User: The target is the type I restriction enzyme R protein N-terminal domain-containing protein from Porphyromonas.

Target sequence: MTESRASERPMVYDPLRRKEVALTPEEGVRQGIVRHLIDKLGYPPELMGNEVALRVGKLSRRCDTLVIAPDRSPLMIIEYKAPSIRLSDAVLEQIYRYNSVLRVPVLVITNGREIYAYLVGYDGEETRLLSRLPSYPELLTLTRRDCP

Starting binder sequence: GFSDEQLREFLRRIPHDLLLEYESEEEFEENFEDFKAMVRSGSLDAARKLMLENFGEPGVEEFDAWLRRQ

Here is the predicted structure of the unmutated complex.
């Protein structure tokens, strides 16, 4: 049986960052969701990024996963938690609160066991909780990106 | 009114509390000068709009709470 000294801590390949990263519980959730998005929900990998910065005016936020439209406008942010962290109303409100400034149309919060997908309302519009994580074509329709 | 130090302290704290980063010190200083001019001239609606543009609704809430504490 062969053991690698470089892999004494668990690692996983991240196809979006194109490198090996430490396999923490939260990273496991990210990689599972990203694989599901690509393999089952039709998300193009070239329109996704992990740990990317999104600039808003004079400030920026690093996003856990960012999904963009073909015109490169931001469509969806995904925030991850380890499976052991329950997504209480307080936790969801906190994550929602600090992502609202980015004005991205869809916010997903997940610990791998629970998934909350919001079509976020801005400027007095009501936020909707979606019944499921959308496919990429559904995401384009929800955000009105399927009309040229 | 508000001292430069009070205004700077607020503007440095609120992005930290919202997990945001200024892209540079130059951008911070530009934001500070705009904010200072609005607050000192009594243009609080303009200051609120600046908070909304930079920090979203949480930024406006923090600004209003900060005003109440002063």
């Amino acid at each position: 049986m062969t053991e690698s000294r470089a892999s004494e801590r668990p690692m996983v390949y991240d196809p979006l960052r194109r490198k090996e990263v430490a396999l923490t519980p939260e990273e496991g959730v990210r990689q599972g969701i990203v694989r599901h998005l690509i393999d089952k929900l039709g998300y193009p990998p070239e329109l996704m990024g992990n740990e990317v910065a999104l600039r808003v005016g004079k400030l920026s936020r690093r996003c856990d996963t960012l999904v963009i439209a073909p015109d490169r406008s931001p469509l969806m942010i995904i925030e991850y938690k380890a499976p052991s962290i329950r997504l209480s109303d307080a936790v969801l409100e906190q994550i929602y609160r600090y992502n609202s400034v980015l004005r991205v149309p869809v916010l997903v919060i997940t610990n791998g066991r629970e998934i909350y997908a919001y079509l976020v309302g801005y400027d007095g519009e009501e936020t909707r909780l979606l019944s499921r994580l959308p496919s990429y074509p559904e995401l384009l329709t929800l955000t009105r990106r399927d009309c040229p | 009114g508000f001292s430069d130090e009070q205004l700077r302290e607020f503007l440095r704290r609120i992005p930290h509390d919202l997990l945001l980063e200024y892209e540079s010190e130059e951008e911070f200083e530009e934001n500070f000068e705009d904010f200072k001019a609005m607050v000192r001239s009594g243009s609080l609606d303009a200051a609120r709009k600046l908070m909304l543009e930079n920090f979203g609704e949480p930024g406006v809430e923090e600004f209003d709470a900060w005003l109440r504490r002063q």

Advisor: All structures and shifts in binding discussed here are computed predictions, with no measurement to confirm them.

User: The starting binder has no reliable modelled placement, so its loop residue L19 has no contacts to assign. Does L19E compromise predicted recognition of the target?

Advisor: No, predicted recognition improves. E19 forms a salt bridge and a backbone hydrogen bond with R61, on a target strand. Pairing with that positive charge, which leucine cannot do, probably helps anchor the loop. This design becomes the parent.

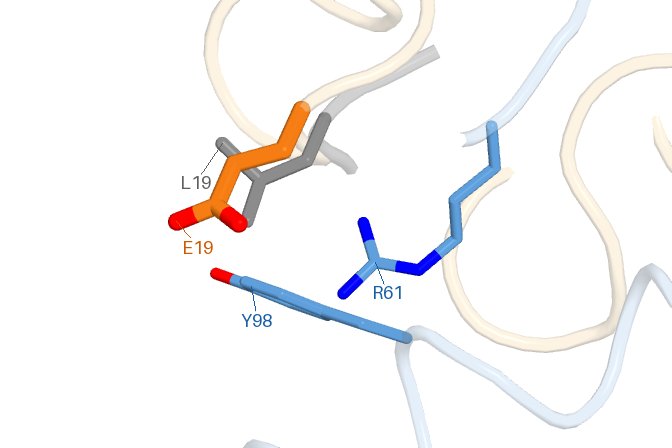
L19E beside target R61 and Y98, with the old side chain gray, the new one orange and target residues blue. Each close-up shows one of several predicted models, with close polar atoms joined by dashes; the text counts only contacts that most of the models share.

User: In the same loop, L20 rests against target L59 and R61. E23 packs and forms a salt bridge with target R55, and hydrogen-bonds to S60 and the K58 backbone. Would L20E with E23Q be predicted to bind weaker than the parent, or stronger?

Advisor: Much weaker, most likely, with no dependable placement. A charge replacing a hydrophobic contact could be responsible, as could the lost salt bridge; the pair doesn't separate them.

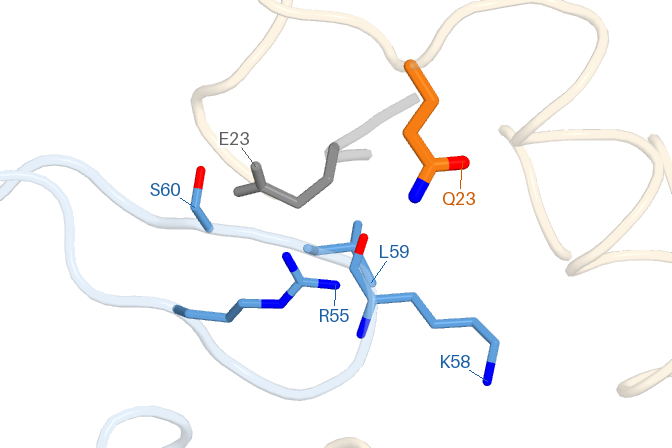
E23Q overlaid on the parent's pose, with target R55, K58, L59 and S60.

User: Binder loop residue E21 bonds backbone to backbone with target S60. Choose one label for the predicted effect of E21K: beneficial, detrimental, or neutral.

Advisor: Neutral. K21 keeps that hydrogen bond, though binder N54 loses its bond to the target K58 backbone. Reversing the charge probably matters little because the contact uses the main chain. The parent stays.

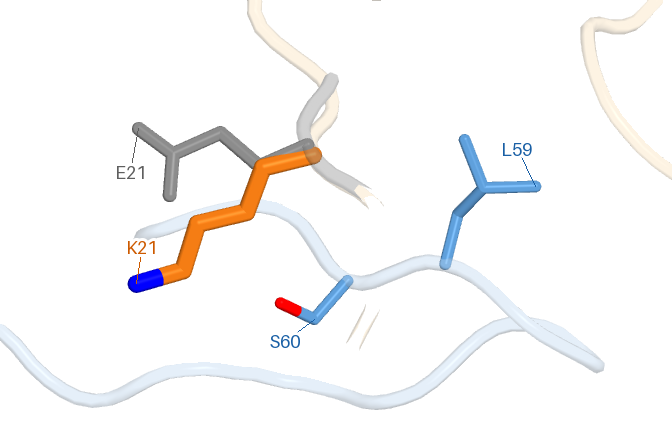
E21K near target L59 and S60.

User: L18, in the binder's first helix, lies against target Y98 and makes a backbone hydrogen bond to R61. Loop residue G56 grazes target V101. Would dropping L18N with G56M from the panel mean missing a better predicted binder?

Advisor: No, drop it; predicted binding declines sharply, and the placement becomes uncertain. Asparagine may suit the aromatic ring poorly, or methionine may crowd a turn that needs glycine's flexibility.

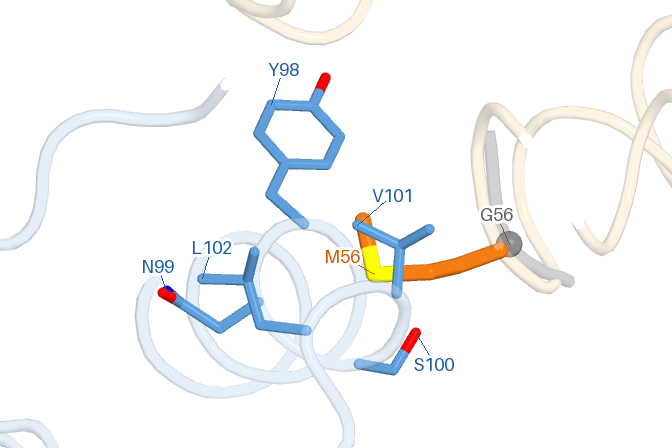
G56M overlaid on the parent's pose, with target Y98, N99, S100, V101 and L102.

User: Binder E23, besides its bonds to target S60 and K58, pairs with R55. So does E27 in the second helix, which also leans on K58. How does E23R with E27A change predicted affinity?

Advisor: It probably raises it, and this becomes the parent. R23 keeps the backbone bond with target K58, packs along R55, K58 and L59, and hydrogen-bonds to the G57 backbone. A27 still touches K58. The broader packing may outweigh losing the salt bridges and placing a positive charge near R55, but neither change can take the credit alone.

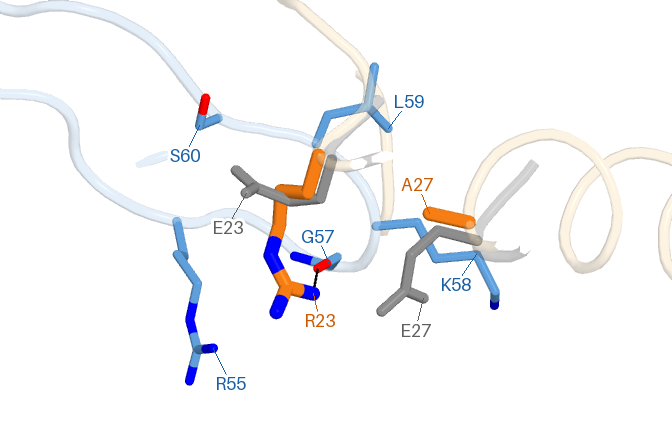
E23R and E27A with target R55, G57, K58, L59 and S60.

User: Binder E19 has its salt bridge and backbone bond with target R61, while E61, in the fourth helix, forms a salt bridge with target R97. Assuming E19L with E61P were built, would it be expected to beat the parent?

Advisor: Probably not; it would fall far short, with no convincing pose. Undoing the helpful L19E is a likely contributor, but proline also removes the pairing with R97 and may distort the helix.

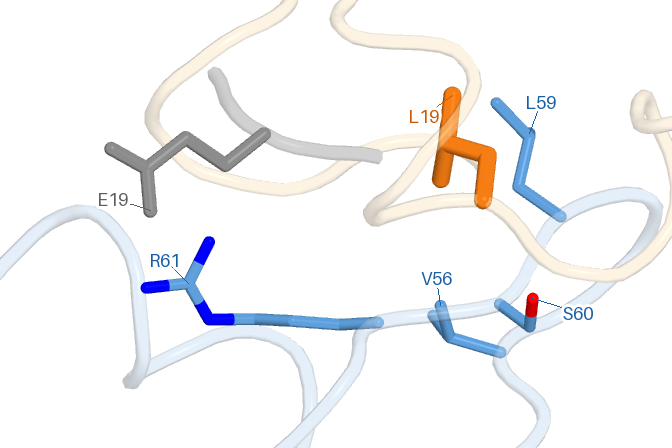
E19L overlaid on the parent's pose, with target V56, L59, S60 and R61.

User: Back in the binder's loops, E21 has its backbone bond with target S60 and G56 brushes V101. Does E21D with G56T compromise predicted recognition?

Advisor: Yes, severely, and the binder has no trustworthy placement. Position 21 tolerates lysine, and both designs replacing G56 fare badly, so suspicion falls on losing glycine. Still, G56 is never changed alone, and aspartate could disturb the backbone at 21.

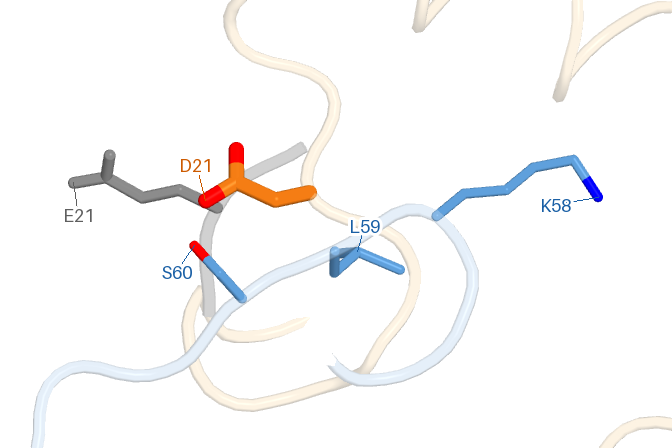
E21D overlaid on the parent's pose, with target K58, L59 and S60.

User: F55, in the binder's third helix, sits against target L59. Would F55W be predicted to bind weaker than the parent, or stronger?

Advisor: Far weaker, most likely, and no reliable pose emerges. Tryptophan is also aromatic, so the likely problem is fit: its larger ring system may not be accommodated beside L59.

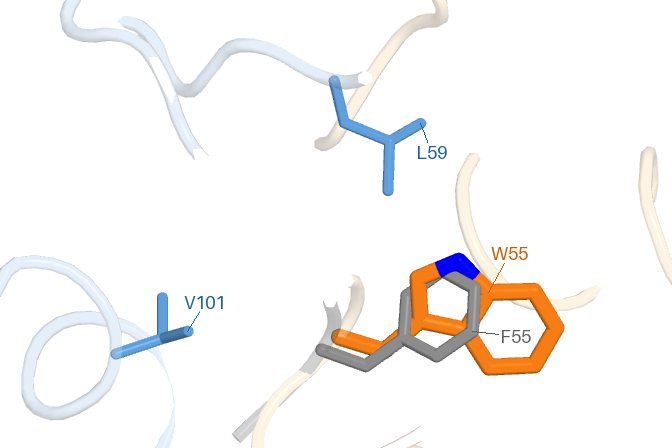
F55W with target L59 and V101.

User: D34, in the binder's second helix, forms a salt bridge with target K58. Which label fits the prediction for D34Y: beneficial, detrimental, or neutral?

Advisor: Detrimental. Y34 makes only glancing contact with K58, which apparently doesn't repay the lost charge pairing. The parent keeps D34.

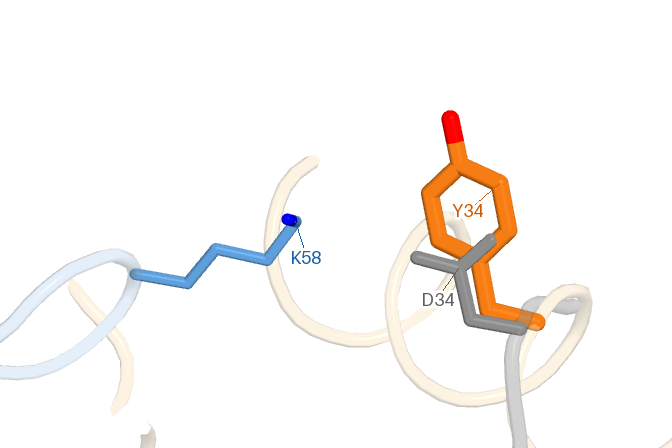
D34Y beside target K58.

User: D17, in the binder's first helix, only skims target Y98. I'm tempted to drop D17E. Would I miss a better predicted binder?

Advisor: No, it is predicted to bind about the same. E17 reaches target R97 with a salt bridge and a backbone hydrogen bond, binder E19 bonds to target Q94, and L20 gains contact with Y98 and V101. However, binder L18 loses its hold on R61 and Y98, and R23 leaves L59. The gains and losses seem to cancel, so D17 stays.

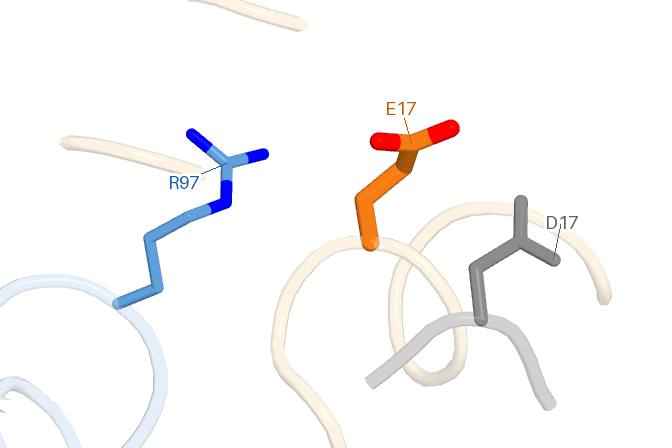
D17E beside target R97.

User: Binder L18 has its packing against target Y98 and its backbone bond to R61. How does L18M change predicted affinity?

Advisor: It probably leaves it unchanged. M18 preserves those interactions, although binder E19 loses its backbone bond to R61. Another flexible hydrophobic side chain seems to serve equally well against the tyrosine. The parent keeps leucine.

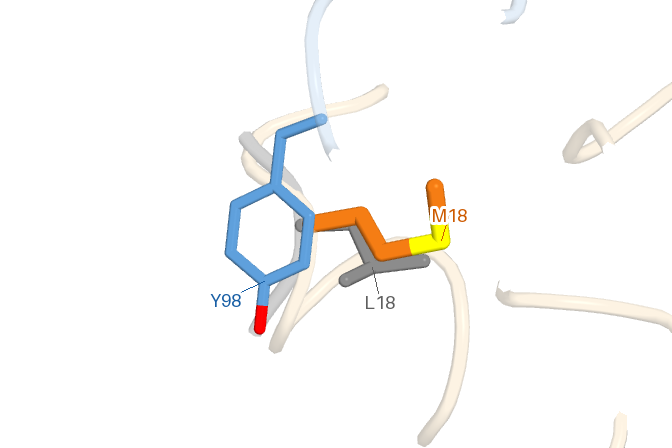
L18M beside target Y98.

User: Take that same L18, touching target Y98 and R61. If L18E were built, would it be expected to beat the parent?

Advisor: Probably not; it would fall well short, without a credible pose. With methionine tolerated and glutamate not, the position appears to need a nonpolar side chain. That also fits the poor showing of the design containing L18N.

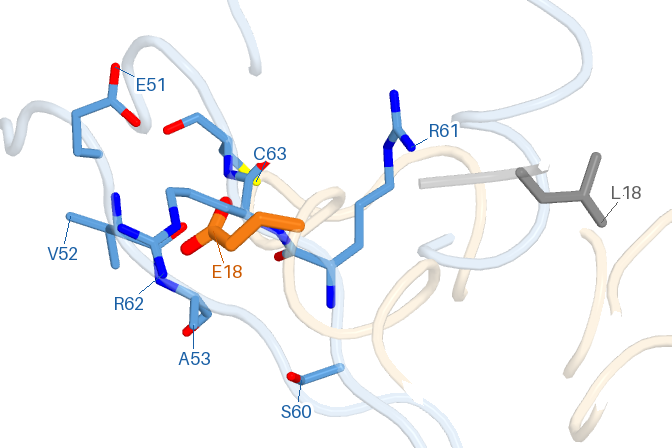
L18E overlaid on the parent's pose, with target E51, V52, A53, S60, R61, R62 and C63.

User: P15, in the binder's first helix, nestles against target L59. Does P15M compromise predicted recognition?

Advisor: Yes, heavily, leaving the placement unresolved. Methionine is hydrophobic but much longer than proline, and may be too large for the space beside L59.

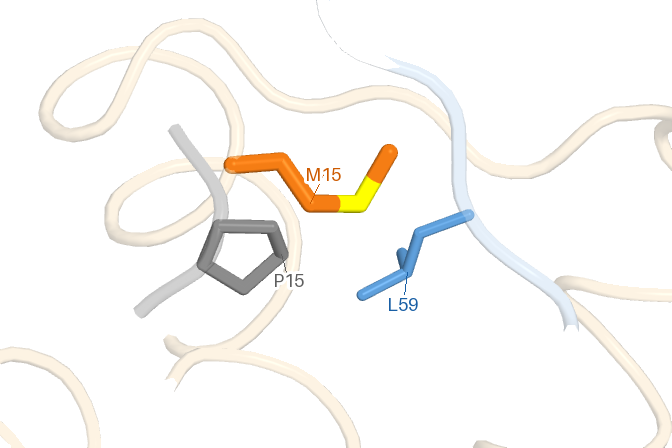
P15M beside target L59.

User: Binder E21 bonds to the target S60 backbone, and D34 pairs with K58. Would E21Q with D34N be predicted to bind weaker than the parent, or stronger?

Advisor: Much weaker, most likely, with no well-defined pose. Both changes remove a negative charge facing a positive patch. The results for E21K and D34Y make D34N the likelier cause, but the contacts don't explain so large a drop.

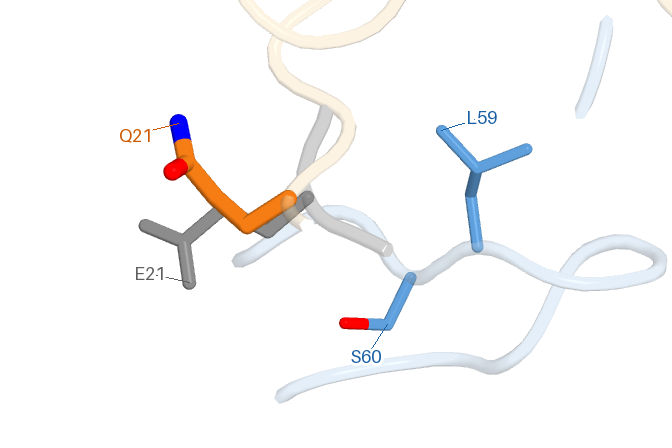
E21Q overlaid on the parent's pose, with target L59 and S60.

User: Binder R23 lies along target R55, K58 and L59 and bonds to the G57 and K58 backbones. Is R23K predicted to be beneficial, detrimental, or neutral?

Advisor: Detrimental. K23 retains the K58 backbone bond and the packing with K58 and L59. It loses the G57 bond and the packing with R55, while still putting a like charge nearby. Arginine's flat, hydrogen-bonding tip seems to offer something that positive charge alone does not, so R23 stays.

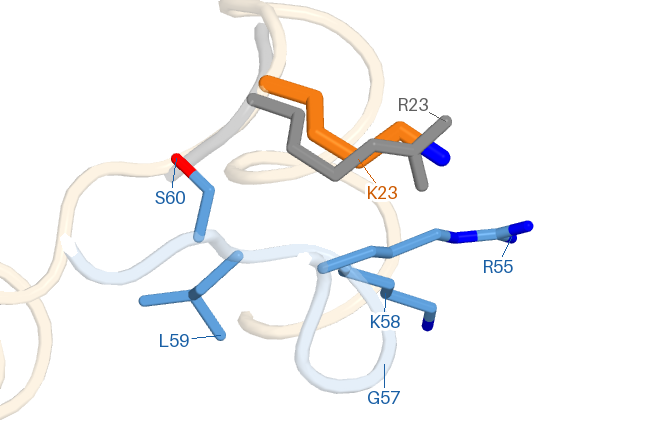
R23K with target R55, G57, K58, L59 and S60.

User: Binder P15 still rests against target L59. If I drop P15A, would I miss a better predicted binder?

Advisor: Yes, keep it; it is predicted to bind far better and becomes the parent. A15 only grazes L59, and binder E30 stops packing against target K58, so the contacts don't explain the gain. Alanine may relax the helix backbone while avoiding the crowding suspected for methionine.

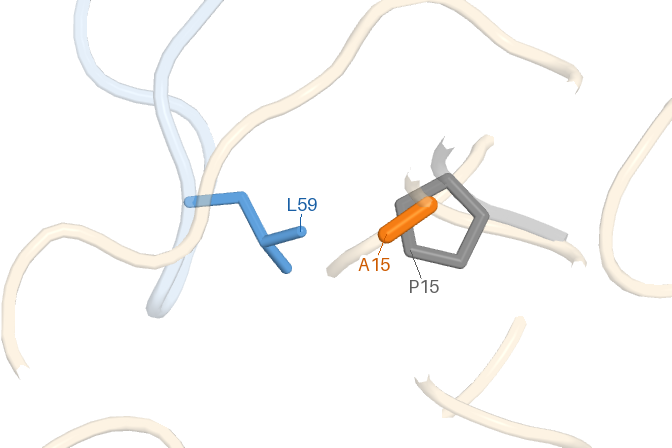
P15A beside target L59.

User: Which design is best overall, and what does this target want from a binder?

Advisor: The best carries P15A, L19E, E23R and E27A. It has a confidently modelled interface and is predicted to bind far better than the start.

Final sequence: GFSDEQLREFLRRIAHDLELEYRSEEAFEENFEDFKAMVRSGSLDAARKLMLENFGEPGVEEFDAWLRRQ

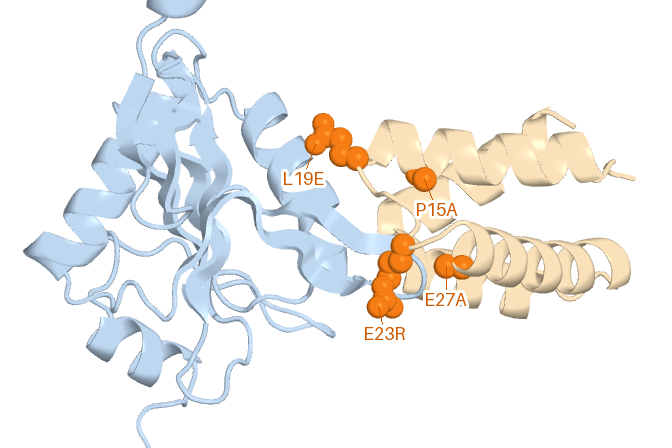
The whole final complex, with the target pale blue, the binder pale orange and side chains that differ from the start as orange spheres.

The predictions favor a binder loop running along target K58 to R61, held by backbone bonds from L18, E21 and R23. Position 21 accepts either glutamate or lysine. Around target L59 they favor a close hydrophobic fit, supplied by binder L20, Y22 and F55, with a small alanine at 15. Target Y98 is best met by leucine or methionine at 18.

The target's positive residues mostly pair with acids: R61 with binder E19, K58 with E30, and R97 with E61. Aspartate is also preferred to tyrosine at 34, although its salt bridge is absent from the final model. Target R55 is the exception, where the favored binder has arginine at 23 alongside alanine at 27.

The predictions argue against extra bulk at binder positions 15 and 55, glutamate at 18 and lysine at 23. Replacing L20, G56 or E61 also looks risky, though that evidence comes only from paired changes.